The target is the minor tail protein from Immanueltrevirus, or possibly a single domain of it.

Target sequence: MSGNDNVSYTVRTVTTTGTTLSANDSILVMTGTGAKAVALQSGALAIPGRQYTVVNSGASGNITITPAAGLIDGAATLTVAPSAAATFVNDGTNWQLISVTA

Starting binder sequence: SLSPAQKKAYKNLKNSIKKLAKALRKGDDKKILKNVKQASKDIKAVKKADKNMSKDAQAILAVISLFLKRLADGVKLPIKDIADALEAFVKDNP

Here is the predicted structure of the unmutated complex.
Amino acid sequence: MSGNDNVSYTVRTVTTTGTTLSANDSILVMTGTGAKAVALQSGALAIPGRQYTVVNSGASGNITITPAAGLIDGAATLTVAPSAAATFVNDGTNWQLISVTA
Amino acid sequence: SLSPAQKKAYKNLKNSIKKLAKALRKGDDKKILKNVKQASKDIKAVKKADKNMSKDAQAILAVISLFLKRLADGVKLPIKDIADALEAFVKDNP
């Protein structure tokens, strides 16, 4: 097996304005202009230690990240501005913000 | 191509999403709840009518469903961002 017998960071790029994060995701890049949204699944996929990075590479419009249950960075949503990125991890109940870049 | 039943289901969903976005911007709690209920029904109808929808459409429906659930549970979401996203879904979507 060539160089792929270990899990590496998965980068998924989306041009639509809405998507969900799944167990197979690591880094999500949203490239579209205008308002964008990301849904964080609940249940078995929202487990302790699950980490995601969301990148807003669009020229305009915020990404609104909304968990199906619990909080993200102490609020109902997390906003990622154009040219910014956020990394967050599940602690078993809520999503904790690890870093924000701008 | 889409059947007449499928087209009607998608049109009904688009209409209820547009009404929800307007209700959110006005802060009309009664209309918000009304259109959350209607949009939930319309999503079920679309899923029943179109078993072969694209993954992109499925993802957008999942986002809408999540917004509807959080709104129905009384969670305060950022109105401008959510309304903007809902309107973008209607403009750009299946």

All structures and binding outcomes here come from computation rather than measurement.

What does R70F, in helix 3 of the binder, do to the starting design?

Result: Predicted binding is sharply reduced, and the starting design remains the incumbent, the best so far. Binder Arg70 hydrogen-bonds to the backbone of target Pro67, Ala68 and Gly70 and rests against Ala68 and Ala69. With phenylalanine, the binder cannot be placed reliably, plausibly because the ring has no hydrogen-bond donors to offer that backbone.

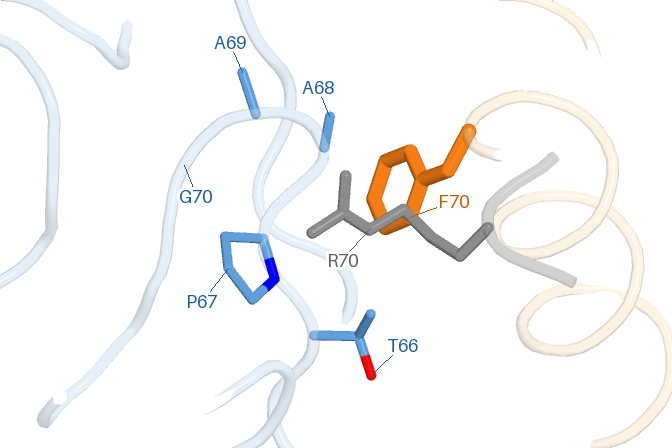
R70F, with the old side chain in gray, the new one in orange, and target Thr66 through Gly70 in blue. Throughout, dashed lines are the polar contacts of just the one model drawn; the text goes by what most predictions agree on, which may be fewer bonds.

How does the design fare with V75R, in a binder loop?

Result: It is inferior by the score and is set aside. Binder Val75 grazes target Ala76, while the arginine only brushes target Leu71. Elsewhere, binder Ala59 gains contact with target Thr19, but binder Arg70 loses its hydrogen bond to target Ala68 and its packing against Ala68 and Ala69. That disturbance may account for the cost.

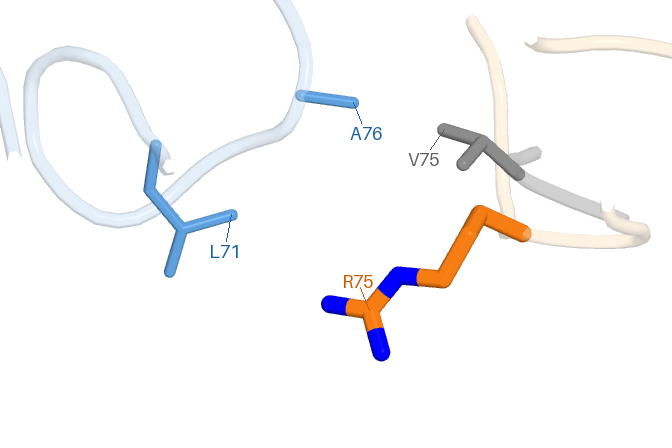
V75R, shown with target Leu71 and Ala76.

What happens when A59G removes a methyl group from binder helix 3?

Result: Predicted binding is essentially unchanged, so the incumbent stays. Alanine and glycine both lie at the fringe of target Gly18, Thr19 and Thr20, suggesting that the methyl contributes little in this design.

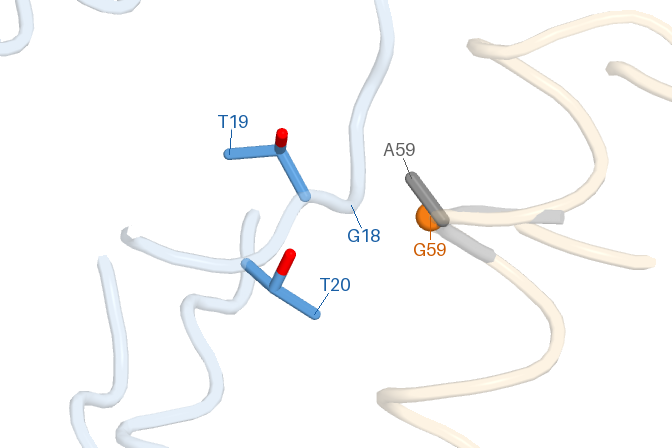
A59G beside target Gly18, Thr19 and Thr20.

What is the effect of I60E, which puts an acidic side chain on binder helix 3?

Result: The modelled interface improves, and this design becomes the incumbent. Binder Ile60 lies against target Gly18; the glutamate keeps that contact and also reaches target Thr16. Binder Ala59 now settles against target Thr19 as well. A flexible, polar side chain probably suits this threonine-rich stretch better than a branched hydrocarbon does.

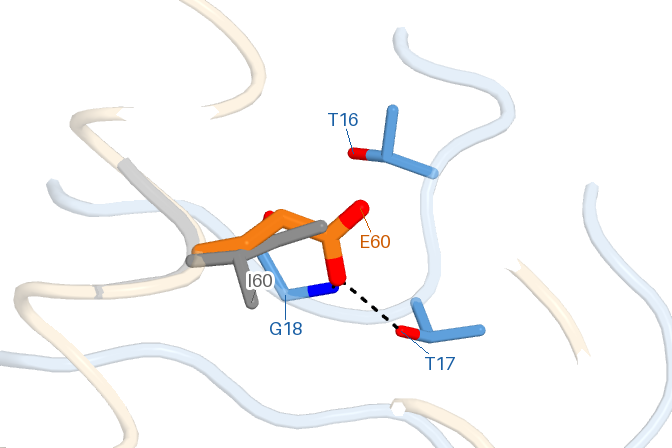
I60E with target Thr16, Thr17 and Gly18.

With I60E carried forward, what does F89Q do in binder helix 4?

Result: This mutation is predicted to weaken binding and is dropped. Glutamine sits against target Thr17, which binder Phe89 only skims in the incumbent. However, binder Ala59 loses target Thr19 and binder Glu60 loses target Thr16, undoing the contacts that came with I60E. An aromatic ring here may help hold the neighbouring helix in position.

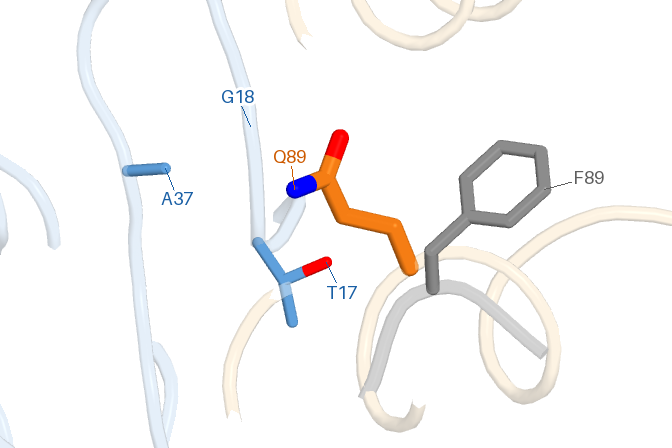
F89Q alongside target Thr17, Gly18 and Ala37.

How does I82L, an exchange of isomers in binder helix 4, compare with the incumbent?

Result: It is far inferior by the score, and isoleucine stays. Binder Ile82 has only a glancing contact with target Thr64, and leucine makes no consistent contact with the target. So small a difference does not explain the drop, though the side chain's shape might matter for packing within the binder.

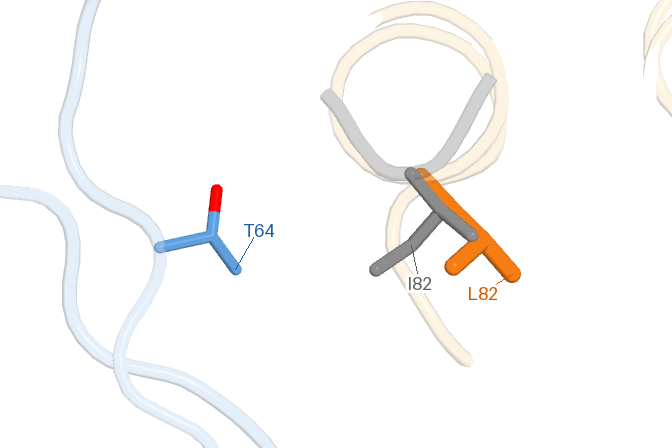
I82L, drawn with target Thr64.

What follows when D81N removes a negative charge from binder helix 4?

Result: Predicted binding stays about level, and the mutation is not adopted. Binder Asp81 is only loosely in touch with target Asn62, Thr64 and Thr79. Asparagine packs against that Thr64 and hydrogen-bonds to Thr79, so added contacts do not necessarily make a better design.

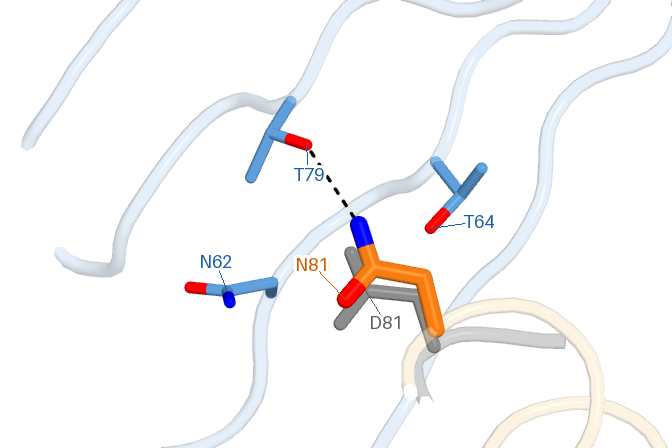
D81N near target Asn62, Thr64 and Thr79.

What does A62L, a larger hydrophobic side chain on binder helix 3, bring?

Result: The modelled interface deteriorates badly, leaving the incumbent in place. Binder Ala62 just reaches target Thr20 and Gln41. Leucine presses against both, while binder Glu60 loses contact with target Thr16. Extra bulk against these polar residues may nudge the helix out of position.

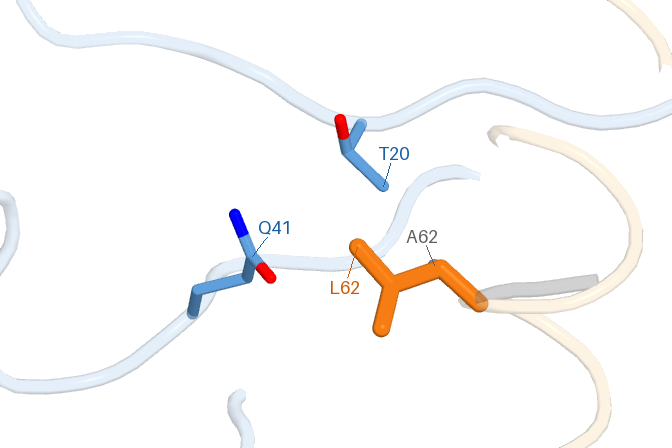
A62L with target Thr20 and Gln41.

How does the binder respond to R70D, a charge reversal in helix 3?

Result: It is expected to be a much weaker binder, and the mutation is discarded. In the incumbent, binder Arg70 hydrogen-bonds to the backbone of target Ala68 and Gly70 and leans on Ala68. The aspartate design yields no dependable bound arrangement. A short, negative side chain is probably a poor partner for backbone carbonyl oxygens, which need donors.

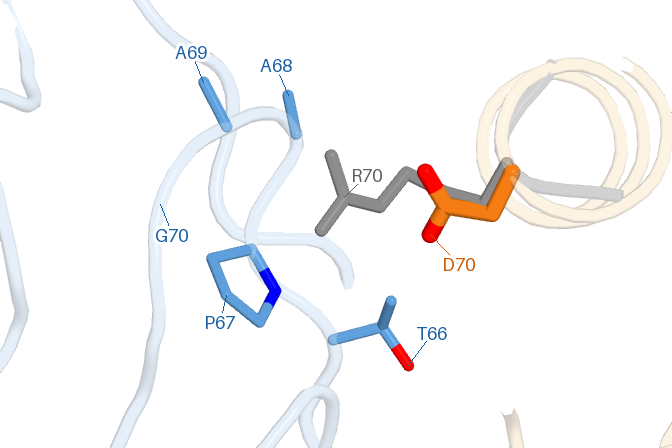
R70D laid onto the earlier design's pose, with target Thr66 through Gly70.

What comes of L66M in binder helix 3?

Result: Predicted binding is reduced, so leucine is retained. Binder Leu66 nestles against target Ala39, Thr66, Pro67 and Ala68. Methionine keeps most of this patch but trades target Thr66 for Gln41. Both side chains are hydrophobic, so the branched shape of leucine seems to fit better than a slimmer, more flexible chain.

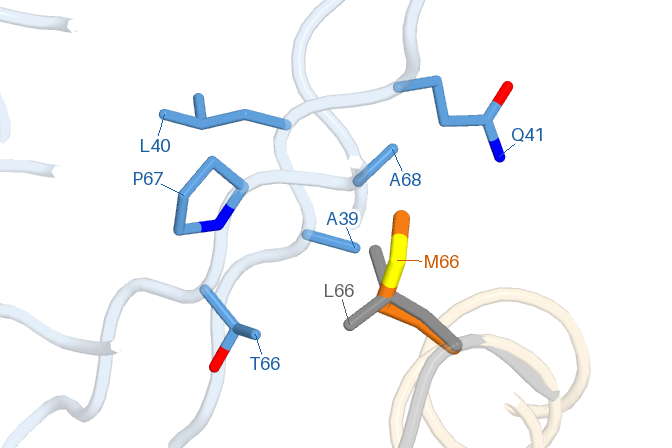
L66M among target Ala39, Leu40, Gln41, Thr66, Pro67 and Ala68.

What does D81H do by placing an imidazole ring on binder helix 4?

Result: The mutation is predicted to weaken binding greatly and is not kept. Where binder Asp81 merely brushes target Asn62, Thr64 and Thr79, histidine lies against both threonines and hydrogen-bonds to Thr79. Asparagine makes similar contacts without a penalty, so the contacts do not explain this loss. The larger ring may be harder to accommodate.

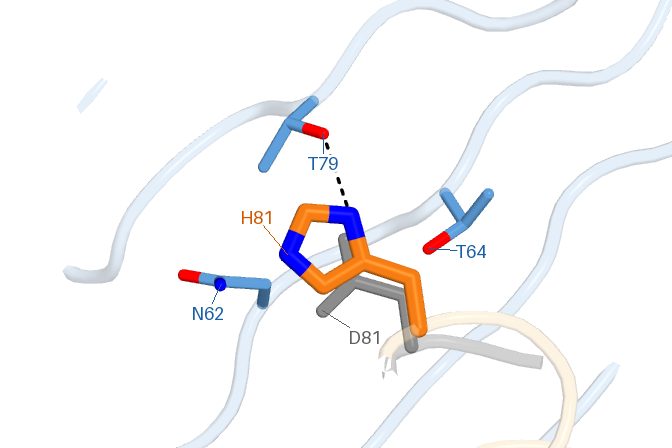
D81H beside target Asn62, Thr64 and Thr79.

How does R70L, an aliphatic replacement in binder helix 3, turn out?

Result: By the score, this design is far inferior, and the incumbent stands. The hydrogen bonds from binder Arg70 to the backbone of target Ala68 and Gly70 disappear, along with its packing on Ala68. Leucine only grazes target Thr66 and Pro67, apparently lacking both the reach and the donors to engage the target's loop.

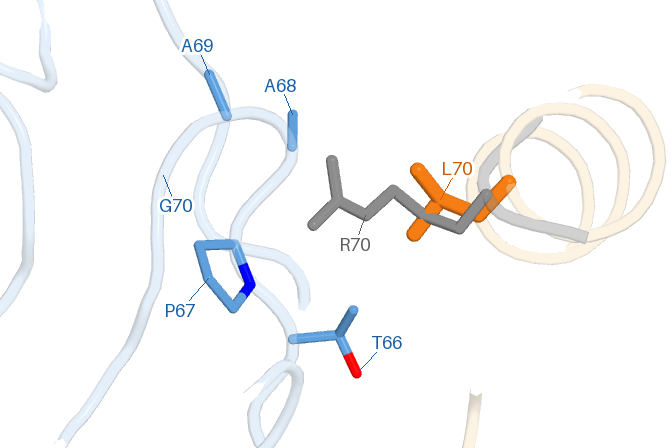
R70L, shown with target Thr66 through Gly70.

What happens when L66A shortens a side chain on binder helix 3?

Result: Predicted binding is greatly reduced, and the mutation is rejected. Binder Leu66 covers target Ala39, Thr66, Pro67 and Ala68, whereas alanine scarcely reaches the first two. Binder Glu60 also loses target Thr16, and binder Arg70 its hydrogen bond to target Ala68. Binder Val63 and Phe67 gain packing against target Ala37 and Thr66, respectively, and binder Asp81 gains a hydrogen bond to target Asn62. These gains apparently cannot replace a well-filled hydrophobic patch.

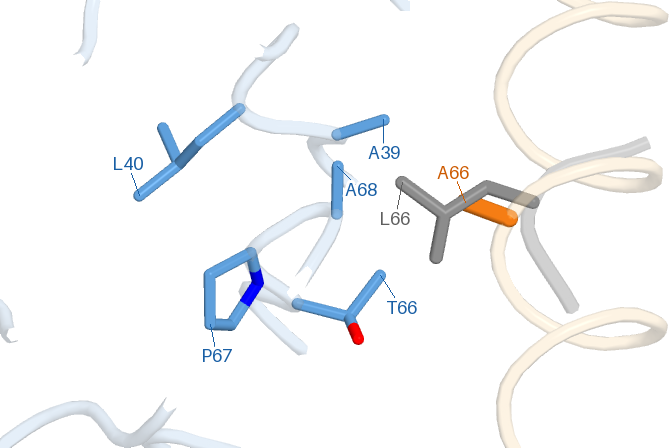
L66A with target Ala39, Leu40, Thr66, Pro67 and Ala68.

What is the effect of A59V, which adds a branched side chain to binder helix 3?

Result: The modelled interface deteriorates severely, so alanine stays. Both side chains rest on target Thr19. With valine, binder Phe89 gains contact with target Ala37, but binder Asp56 and Glu60 both lose target Thr16. Valine branches close to the backbone and is less suited to helices, which might shift this end of the interface.

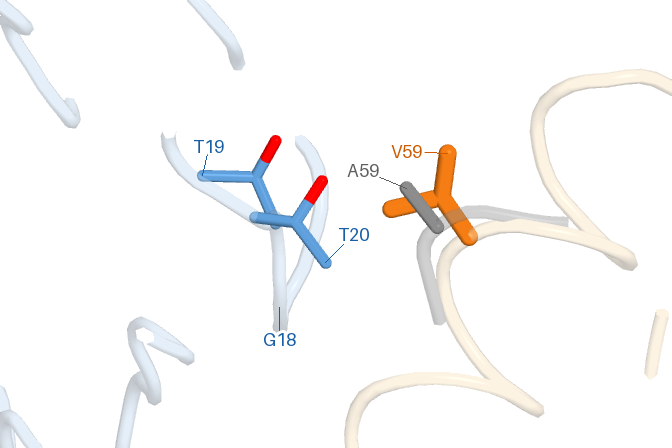
A59V near target Gly18, Thr19 and Thr20.

And what of A59Y, an aromatic ring at the same binder position?

Result: Predicted binding is roughly unchanged, and the incumbent is retained. Tyrosine keeps alanine's contact with target Thr19, adds packing against target Arg12 and Thr20, and forms a backbone hydrogen bond with Thr20. Binder Asp56 loses target Thr16, perhaps offsetting these gains. Since glycine and tyrosine are both tolerated, valine's problem is more likely shape than size.

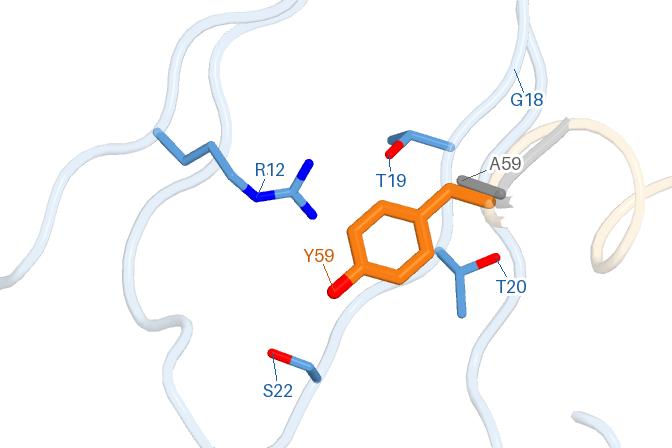
A59Y among target Arg12, Gly18, Thr19, Thr20 and Ser22.

What follows when R70M puts a long, uncharged side chain on binder helix 3?

Result: This mutation is predicted to weaken binding sharply, and arginine stays. Binder Arg70 hydrogen-bonds to the backbone of target Ala68 and Gly70 and rests on Ala68, whereas the methionine design has no trustworthy placement on the target. Length and flexibility alone seem insufficient. Like phenylalanine, aspartate and leucine, methionine lacks arginine's positive charge and hydrogen-bond donors, which is the likeliest shared cause of these losses.

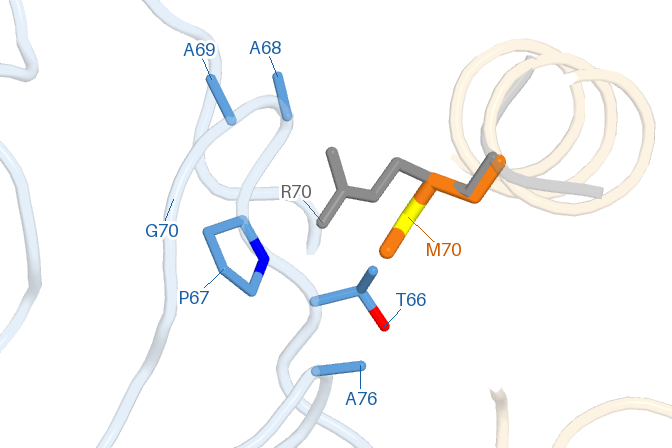
R70M laid onto the earlier design's pose, with target Thr66 through Gly70 and Ala76.

How does the design fare with A85V in binder helix 4?

Result: It is expected to be a stronger binder and becomes the incumbent, carrying both I60E and A85V. Binder Ala85 hardly reaches target Ala35 and Ala37, while valine fits against both. The added methyl groups probably fill spare room over these small, nonpolar side chains, and no contacts are lost elsewhere.

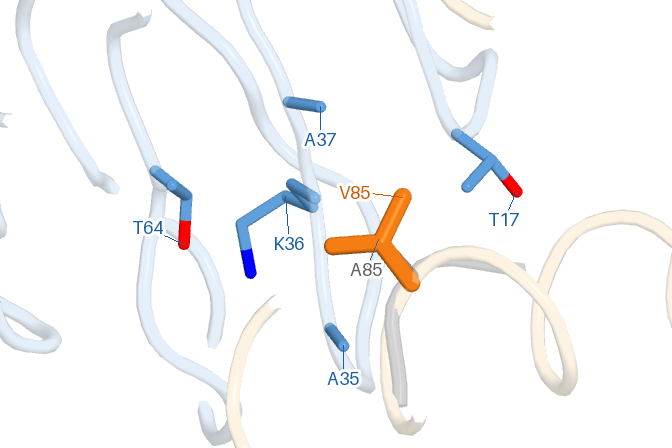
A85V with target Thr17, Ala35, Lys36, Ala37 and Thr64.

What does F89Y do by adding a hydroxyl to a ring in binder helix 4?

Result: Predicted binding is improved, and the mutation is kept. In the incumbent, binder Phe89 lies against target Thr17 and Gly18, yet tyrosine only skims Thr17. The gains appear elsewhere: binder Glu60 now hydrogen-bonds to the backbone of target Thr17 and Gly18, and binder Val85 adds contact with target Lys36. The benefit therefore seems indirect, with the ring perhaps helping its neighbours settle in a way that glutamine, tested before A85V, does not.

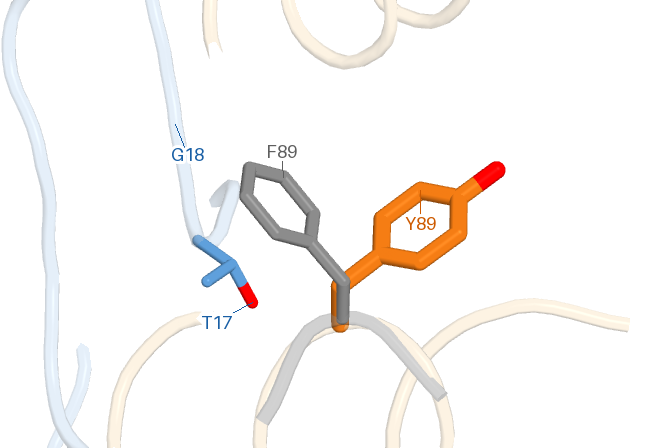
F89Y beside target Thr17 and Gly18.

The best design overall carries I60E, A85V and F89Y. It is far superior to the starting design by the score, and its interface is predicted with confidence.

Final binder sequence: SLSPAQKKAYKNLKNSIKKLAKALRKGDDKKILKNVKQASKDIKAVKKADKNMSKDAQAELAVISLFLKRLADGVKLPIKDIADVLEAYVKDNP

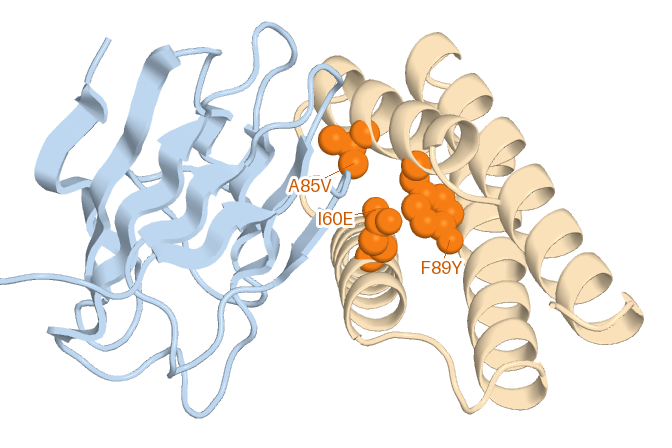
The whole final complex, with the target in pale blue, the binder in pale orange, and the side chains changed by I60E, A85V and F89Y as orange spheres.

Against this target, the predictions favor a binder that offers hydrogen bonds to exposed backbone and fits nonpolar side chains closely over small residues. On binder helix 3, they favor Arg70 for the backbone of target Pro67, Ala68 and Gly70, and Leu66 for the patch around target Ala39 and Thr66. Toward the other end of that helix, they prefer the polar Glu60, which meets target Thr16 through Gly18. On binder helix 4, they favor Val85 over target Ala35 through Ala37, an aromatic ring at position 89 with tyrosine preferred, and isoleucine at position 82, although its contacts do not show why. Binder Asp56, Val63, Phe67, Pro78, Ala88 and Asp92 also touch the target in the final model, but no mutation tests them.

The predictions argue against replacing binder Arg70 with a nonpolar or acidic residue, and against shrinking Leu66 or exchanging it for methionine. They also disfavor valine at binder position 59, leucine at 62 or 82, arginine at 75, histidine at 81 and glutamine at 89. Glycine or tyrosine at 59 and asparagine at 81 are tolerated without predicted gain. New contacts alone are a poor guide, and the favored mutations are ones that also preserve the binder's hold on target Thr16 and on the target loop around Ala68.